Student: Which surface does this nanobody cover on its target, molybdopterin synthase catalytic subunit 1 from Nocardioides?

The target sequence is: MTHPAVRLVGLRETPLDVEEVLGSLDDDASGGLVLFVGRVRDHDGGKGVTGLDYSAHPTALDRLTAVCERVAEEHDVHGLAAVHRVGTLDIGDAAVVVATVSSHRGAAFEASRALIDTLKAEVPIWKHQRFGDGTEEWVGSP

The starting nanobody is: EVQLVESGGGLVQAGGSLRLSCVASGITIEDDLLAWYRQPPGNERDWVATIFGDKTYYADSVKGRFTVSRDNAKNTLYLQMNSLEPEDTATYYCWDFLRKIWGQGTLVTVSS

The two are predicted to dock like this:
Amino acid sequence: MTHPAVRLVGLRETPLDVEEVLGSLDDDASGGLVLFVGRVRDHDGGKGVTGLDYSAHPTALDRLTAVCERVAEEHDVHGLAAVHRVGTLDIGDAAVVVATVSSHRGAAFEASRALIDTLKAEVPIWKHQRFGDGTEEWVGSP
Amino acid sequence: EVQLVESGGGLVQAGGSLRLSCVASGITIEDDLLAWYRQPPGNERDWVATIFGDKTYYADSVKGRFTVSRDNAKNTLYLQMNSLEPEDTATYYCWDFLRKIWGQGTLVTVSS
């Protein structure tokens, strides 16, 4: 069952649209909004990154939805949204966008932190990086 | 050219076992993210099992009966299927998440 505060949950194969995420929360008449955008870095482990892909497990959307619902149940939020990019990304692209709205900015910040931290720990979306020296690696968990 | 080729399918009675193979060529699959899917007759492909490095994941319907593994020396992904049920009847495919390629499939038929 979808918690009423969960307004948008998605995986996207195209560049993430921050306005889409903010728009999903437009009808929340009050409260502070916190937005977090995780972006692709141009270096990792001292090496230049030349290519980056995110691969989502078939269960990833269900797990992301479950994380969002749990955060909404555990935190005083009026709305929240989470979208994650999959496929091939360019340097500087947004990999993830999360947003939370609450009556109080402190609650919005706490929910946003919980959402991004729990998402990274529990949702099976994996990063594959290619480097300038031709080496490659998988990064991340779960 | 990158290819995945499945084999080992066939007709088996309920309660029986089969081991499927997926041989990769044109790439090295060591420590890669790979999966088995299956397509029952007249249905969409369903996820079966995933392997990532030494970690394995299973759909609830096959957990405890199926085992996914990899032999890096042979560049081959395996699916050991035990305690087969008629509902396991499907064409089985291996999938490379990074390169978005499927094998051609191998048919498994489980008779009651």

Tutor: It covers strands bearing target W126, H128 and W138, and a neighbouring loop with H57 and P58. Numbering is sequential along each chain, not by an antibody scheme. All structures and effects on binding here are computed, with nothing measured.

Student: What does L33P/Y57F do to the starting design?

Tutor: It makes a better predicted binder, and both edits are kept. In CDR1, proline lies against target W126 and W138, as leucine did. In CDR2, F57 keeps tyrosine's contact with target W126 and adds P142. Binder F97 also gains target H57 and W126, while binder L98 leaves target D53. Neither edit can be credited alone.

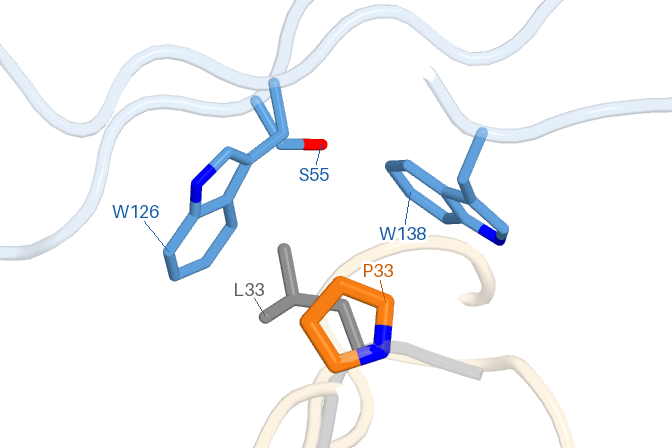
L33P beside target S55, W126 and W138, with the old side chain gray, the new one orange and target residues blue. Dashes in these pictures mark polar contacts in a single prediction; the discussion ignores those that don't recur across predictions.

Student: What about adding D31S/F97A?

Tutor: That design is a far poorer predicted binder, with no reliable placement on the target. Binder D31 only grazed target W138, but F97 in CDR3 rested against target H57, P58 and W126. Losing that ring is the likelier cause.

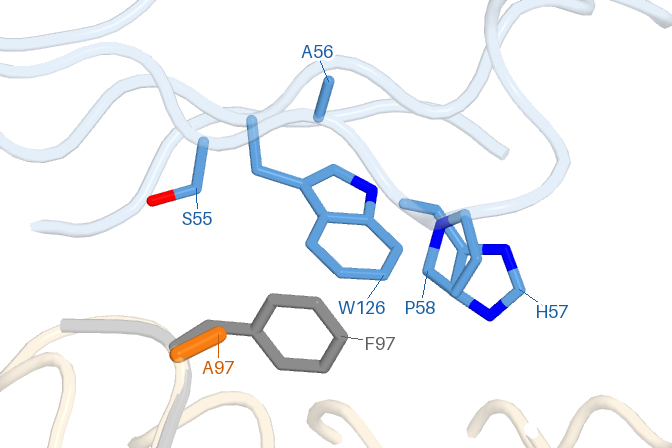
F97A laid onto the earlier design's pose, near target H57, P58 and W126.

Student: And F57L/L98I?

Tutor: This is a better predicted binder and becomes the best design so far. Binder position 57 trades target W126 and P142 for H57 and R63, while I98 in CDR3 retains target H128 and W138. Salt bridges form from binder R99 to target E136 and from binder K100 to target D53. Target W138 gains binder D31 and loses F52. The new shapes may let CDR3 settle nearer those opposite charges.

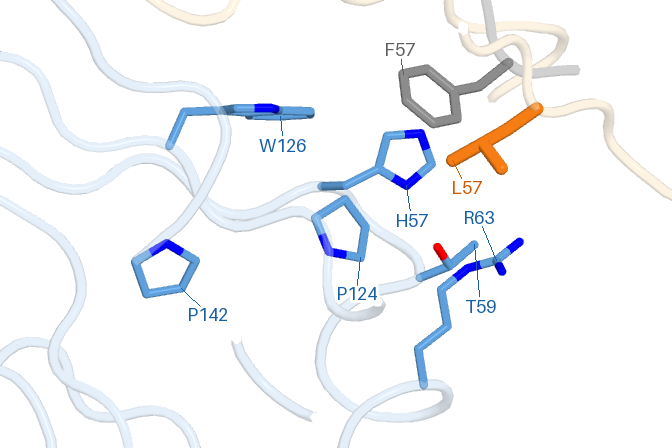
F57L among target H57, R63, W126 and P142.

Student: How does T50K/I98F fare?

Tutor: It is a much poorer predicted binder, without a dependable pose. T50 in CDR2 was hydrogen-bonded to target H57, and I98 fitted against target H128 and W138. Either larger replacement could crowd the interface.

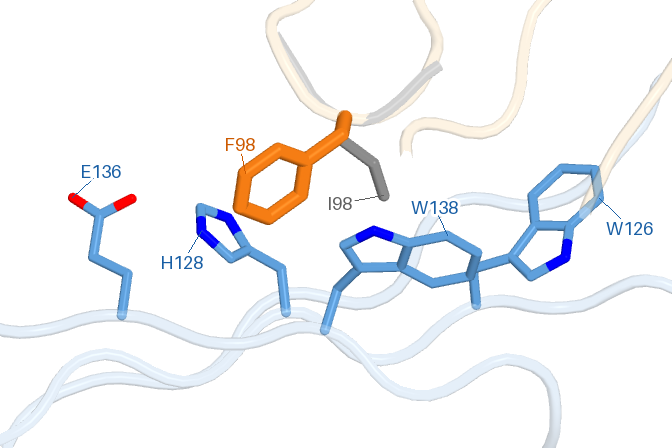
I98F laid onto the earlier design's pose, near target W126, H128, E136 and W138.

Student: What happens with D31E alone?

Tutor: Predicted binding is about the same, so D31 stays. Aspartate lay against target W138, whereas the longer glutamate only brushes it, which suggests that this contact matters little.

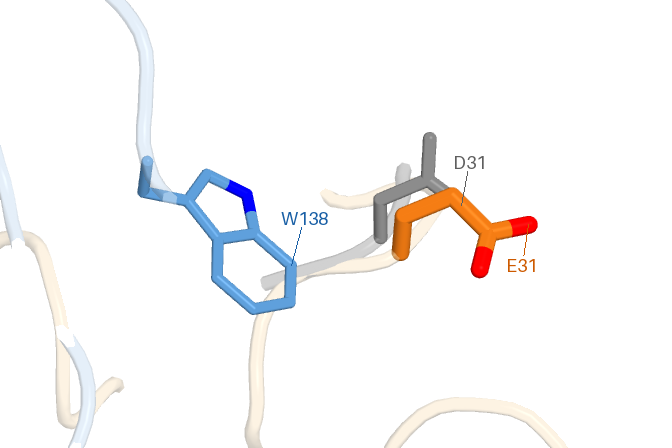
D31E next to target W138.

Student: And P33L/K100Q?

Tutor: The pair gives a far poorer predicted binder whose placement is uncertain. Neutral glutamine cannot replace K100's salt bridge to target D53, and leucine removes proline's rigidity beside target W126 and W138. Leucine did reach both rings in the starting design, so it cannot simply be blamed.

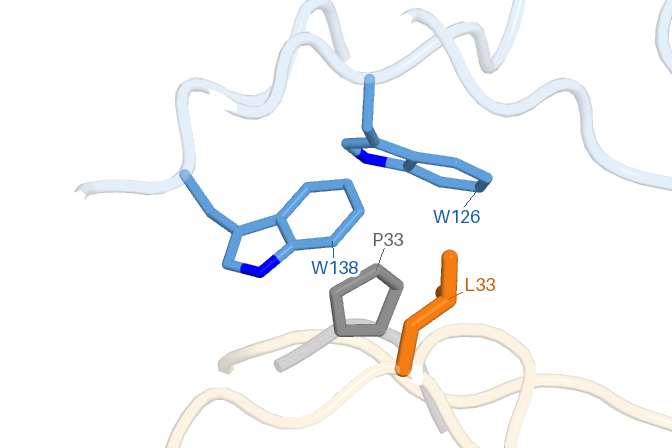
P33L beside target W126 and W138.

Student: What does P33W do by itself?

Tutor: It yields a much poorer predicted binder, with no trustworthy pose. The space that compact proline occupies against target W126 and W138 probably cannot take a bulky double ring.

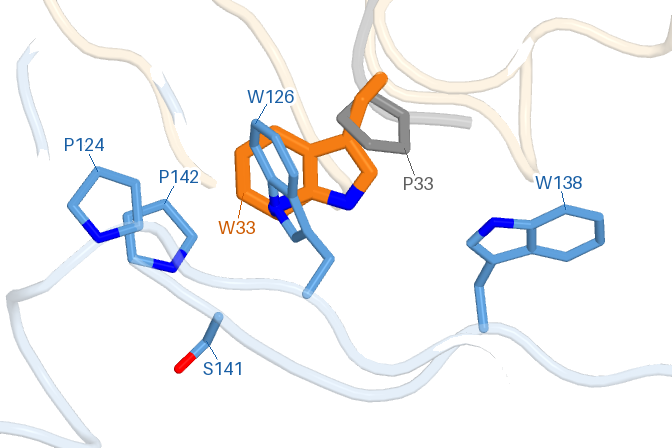
P33W near target P124, W126, W138 and P142.

Student: And when combined, as P33W/F52M?

Tutor: Again the design is a far poorer predicted binder than the best design so far, and it cannot be placed reliably. Binder F52 leaned on target W126, and swapping it for flexible methionine does not rescue W33.

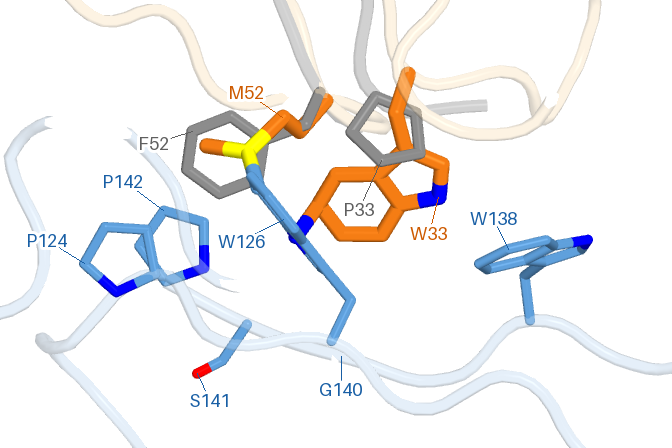
P33W/F52M near target P124, W126, W138 and P142.

Student: How about F97L?

Tutor: A poorer predicted binder results. Leucine still touches target H57 and W126, but loses P58 and the backbone hydrogen bond to S55. Binder D31 and P33 also leave target W138, and binder R99 loses its salt bridge. The flat ring seems to seat the loops in a way that hydrophobicity alone does not.

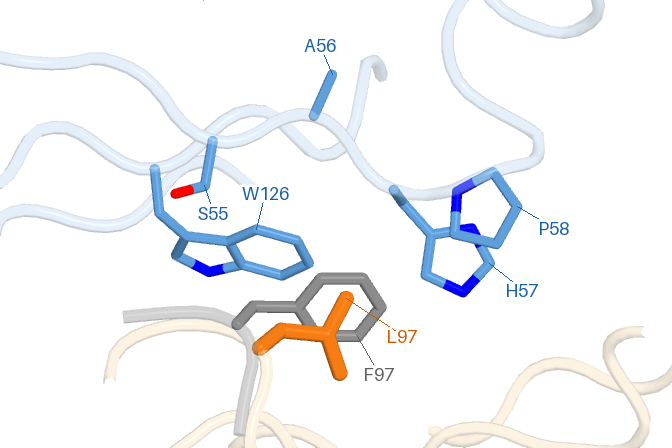
F97L beside target S55, H57, P58 and W126.

Student: What comes of reversing a charge with D32R?

Tutor: It gives a better predicted binder, now the best design so far. This CDR1 aspartate was hydrogen-bonded to target W138, and arginine lies against that residue instead, plausibly because a long, positive side chain suits an aromatic ring. Binder I98 also gains contact with target W126 and a backbone hydrogen bond to H128.

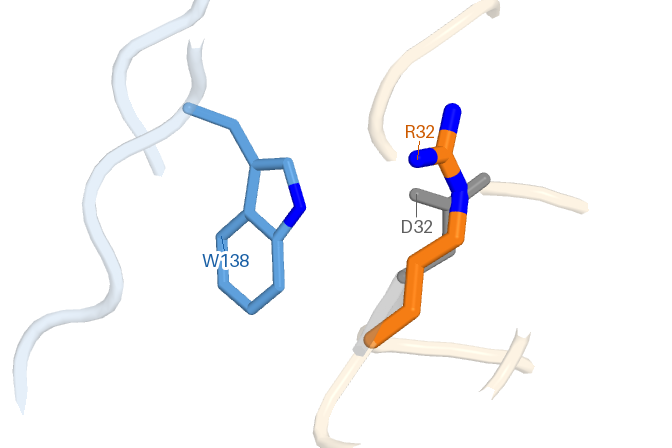
D32R next to target W138.

Student: And L57V on top of that?

Tutor: The design is neither a better nor a poorer predicted binder, and L57 remains. Leucine rested on target H57, while the shorter valine hardly reaches H57 or R63. Binder F97 gains packing against target S55, perhaps compensating, and binder D31 slips off target W138.

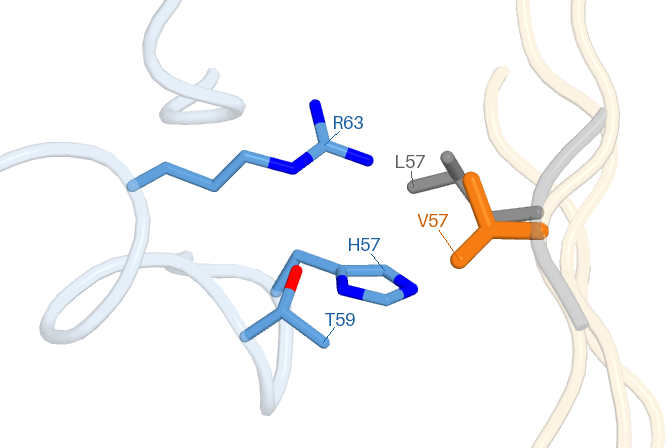
L57V near target H57, T59 and R63.

Student: What does R32W do?

Tutor: It makes a poorer predicted binder. Tryptophan keeps target W138 and adds E136, but binder I98 loses target W126 and its hydrogen bond to H128. Binder K100 trades packing for a hydrogen bond at target S55. The local gain appears to come at CDR3's expense.

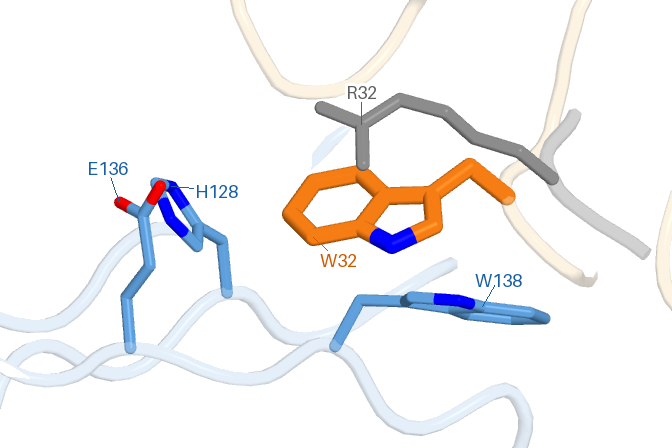
R32W beside target H128, E136 and W138.

Student: And T50L/F97W?

Tutor: That is a far poorer predicted binder. L50 adds target P124 and W126, but has no hydroxyl for threonine's hydrogen bond to target H57. W97 keeps phenylalanine's packing partners yet loses the backbone bond to target S55. Binder W47, L57 and I98 lose contacts as well, although F52 and K100 gain some. Extra bulk seems a poor substitute for the original fit.

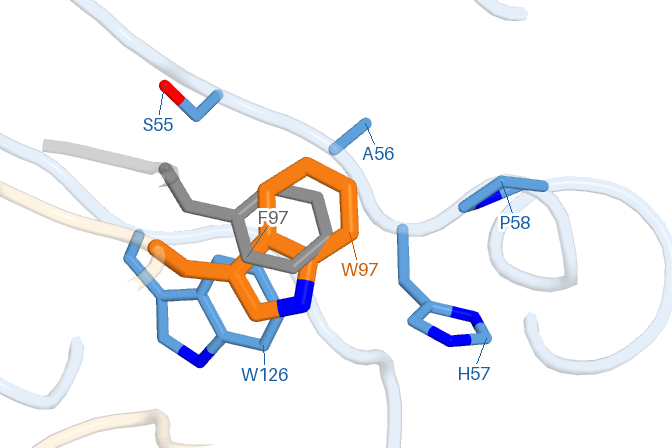
F97W beside target S55, H57, P58 and W126.

Student: Where does L57N/R99P land?

Tutor: It is a much poorer predicted binder, lacking a convincing pose. Asparagine puts a polar group where leucine met target H57. Proline removes the charge that paired with target E136 and may distort CDR3. Their effects cannot be separated here.

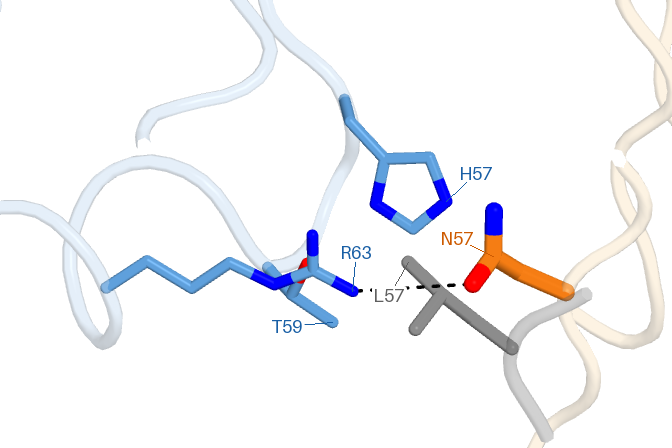
L57N near target H57, T59 and R63.

Student: What about F97L/I98L?

Tutor: Together they make a far poorer predicted binder. L97 loses target P58, L98 keeps only target W138, and binder K100 parts from target D53 and S55. F97L alone cost less, hinting that isoleucine's branching matters, though that design did not yet carry R32.

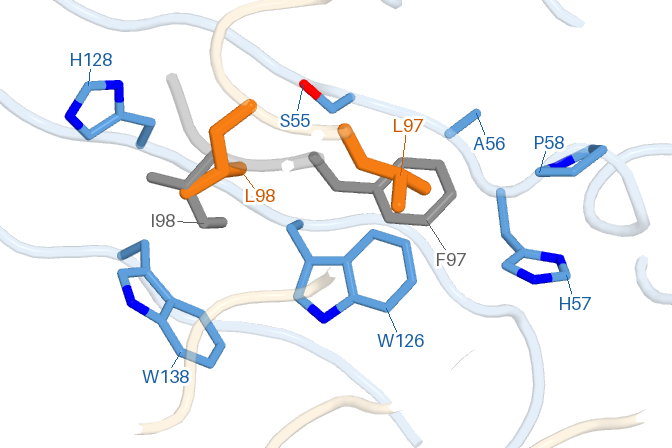
F97L/I98L among target S55, H57, P58, W126, H128 and W138.

Student: And D31N/P33A?

Tutor: This one is a poorer predicted binder. N31 only skims target W138, and A33 loses it while keeping target W126. Since D31E loosened the same contact without evident cost, I suspect the loss of proline more.

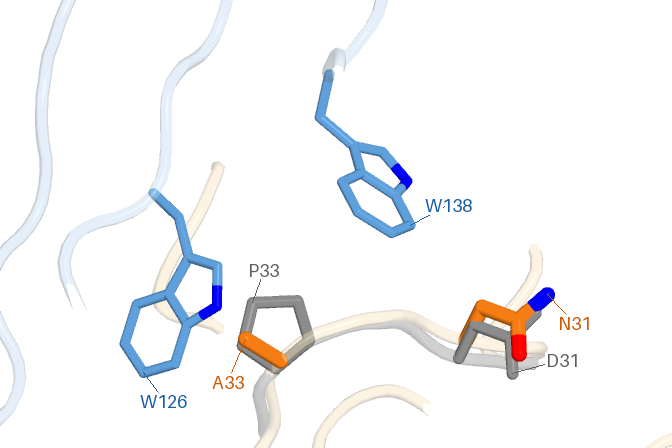
D31N/P33A beside target W126 and W138.

Student: How does L57G/F97I do?

Tutor: It comes out a far poorer predicted binder, with no reliable pose to inspect. Glycine has no side chain to offer target H57, and isoleucine lacks the ring that spanned target H57, P58 and W126. Both may contribute.

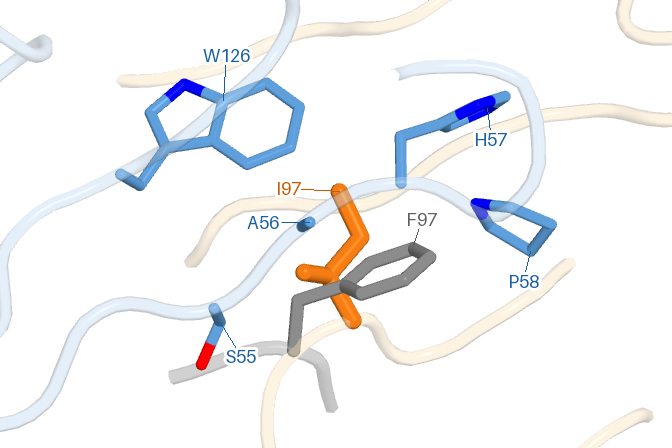
F97I beside target S55, H57, P58 and W126.

Student: Which design is best overall?

Tutor: The one carrying D32R/L33P/Y57L/L98I, a far better predicted binder than the start, with a confidently modelled interface.

Its sequence is: EVQLVESGGGLVQAGGSLRLSCVASGITIEDRPLAWYRQPPGNERDWVATIFGDKTLYADSVKGRFTVSRDNAKNTLYLQMNSLEPEDTATYYCWDFIRKIWGQGTLVTVSS

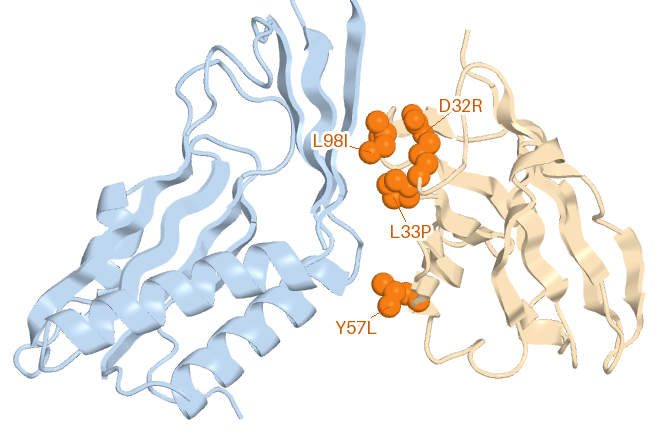
The whole final complex, with the target pale blue, the binder pale orange and side chains that differ from the start as orange spheres.

Student: So what does this target want from a binder?

Tutor: The predictions favor a close fit around target H57, W126 and W138. On the binder, that means phenylalanine at 97, compact proline at 33, branched isoleucine at 98 and arginine at 32. They also favor keeping binder T50's hydrogen bond and the positive R99 and K100 opposite target E136 and D53, although the evidence for these, as for I98, comes from paired edits. Binder W47 in the framework and F52 supply further aromatic packing, while positions 31 and 57 tolerate conservative changes.

They disfavor tryptophan at binder 32 or 33, replacing F97, and added bulk that costs the hydrogen bonds to target S55, H57 or H128.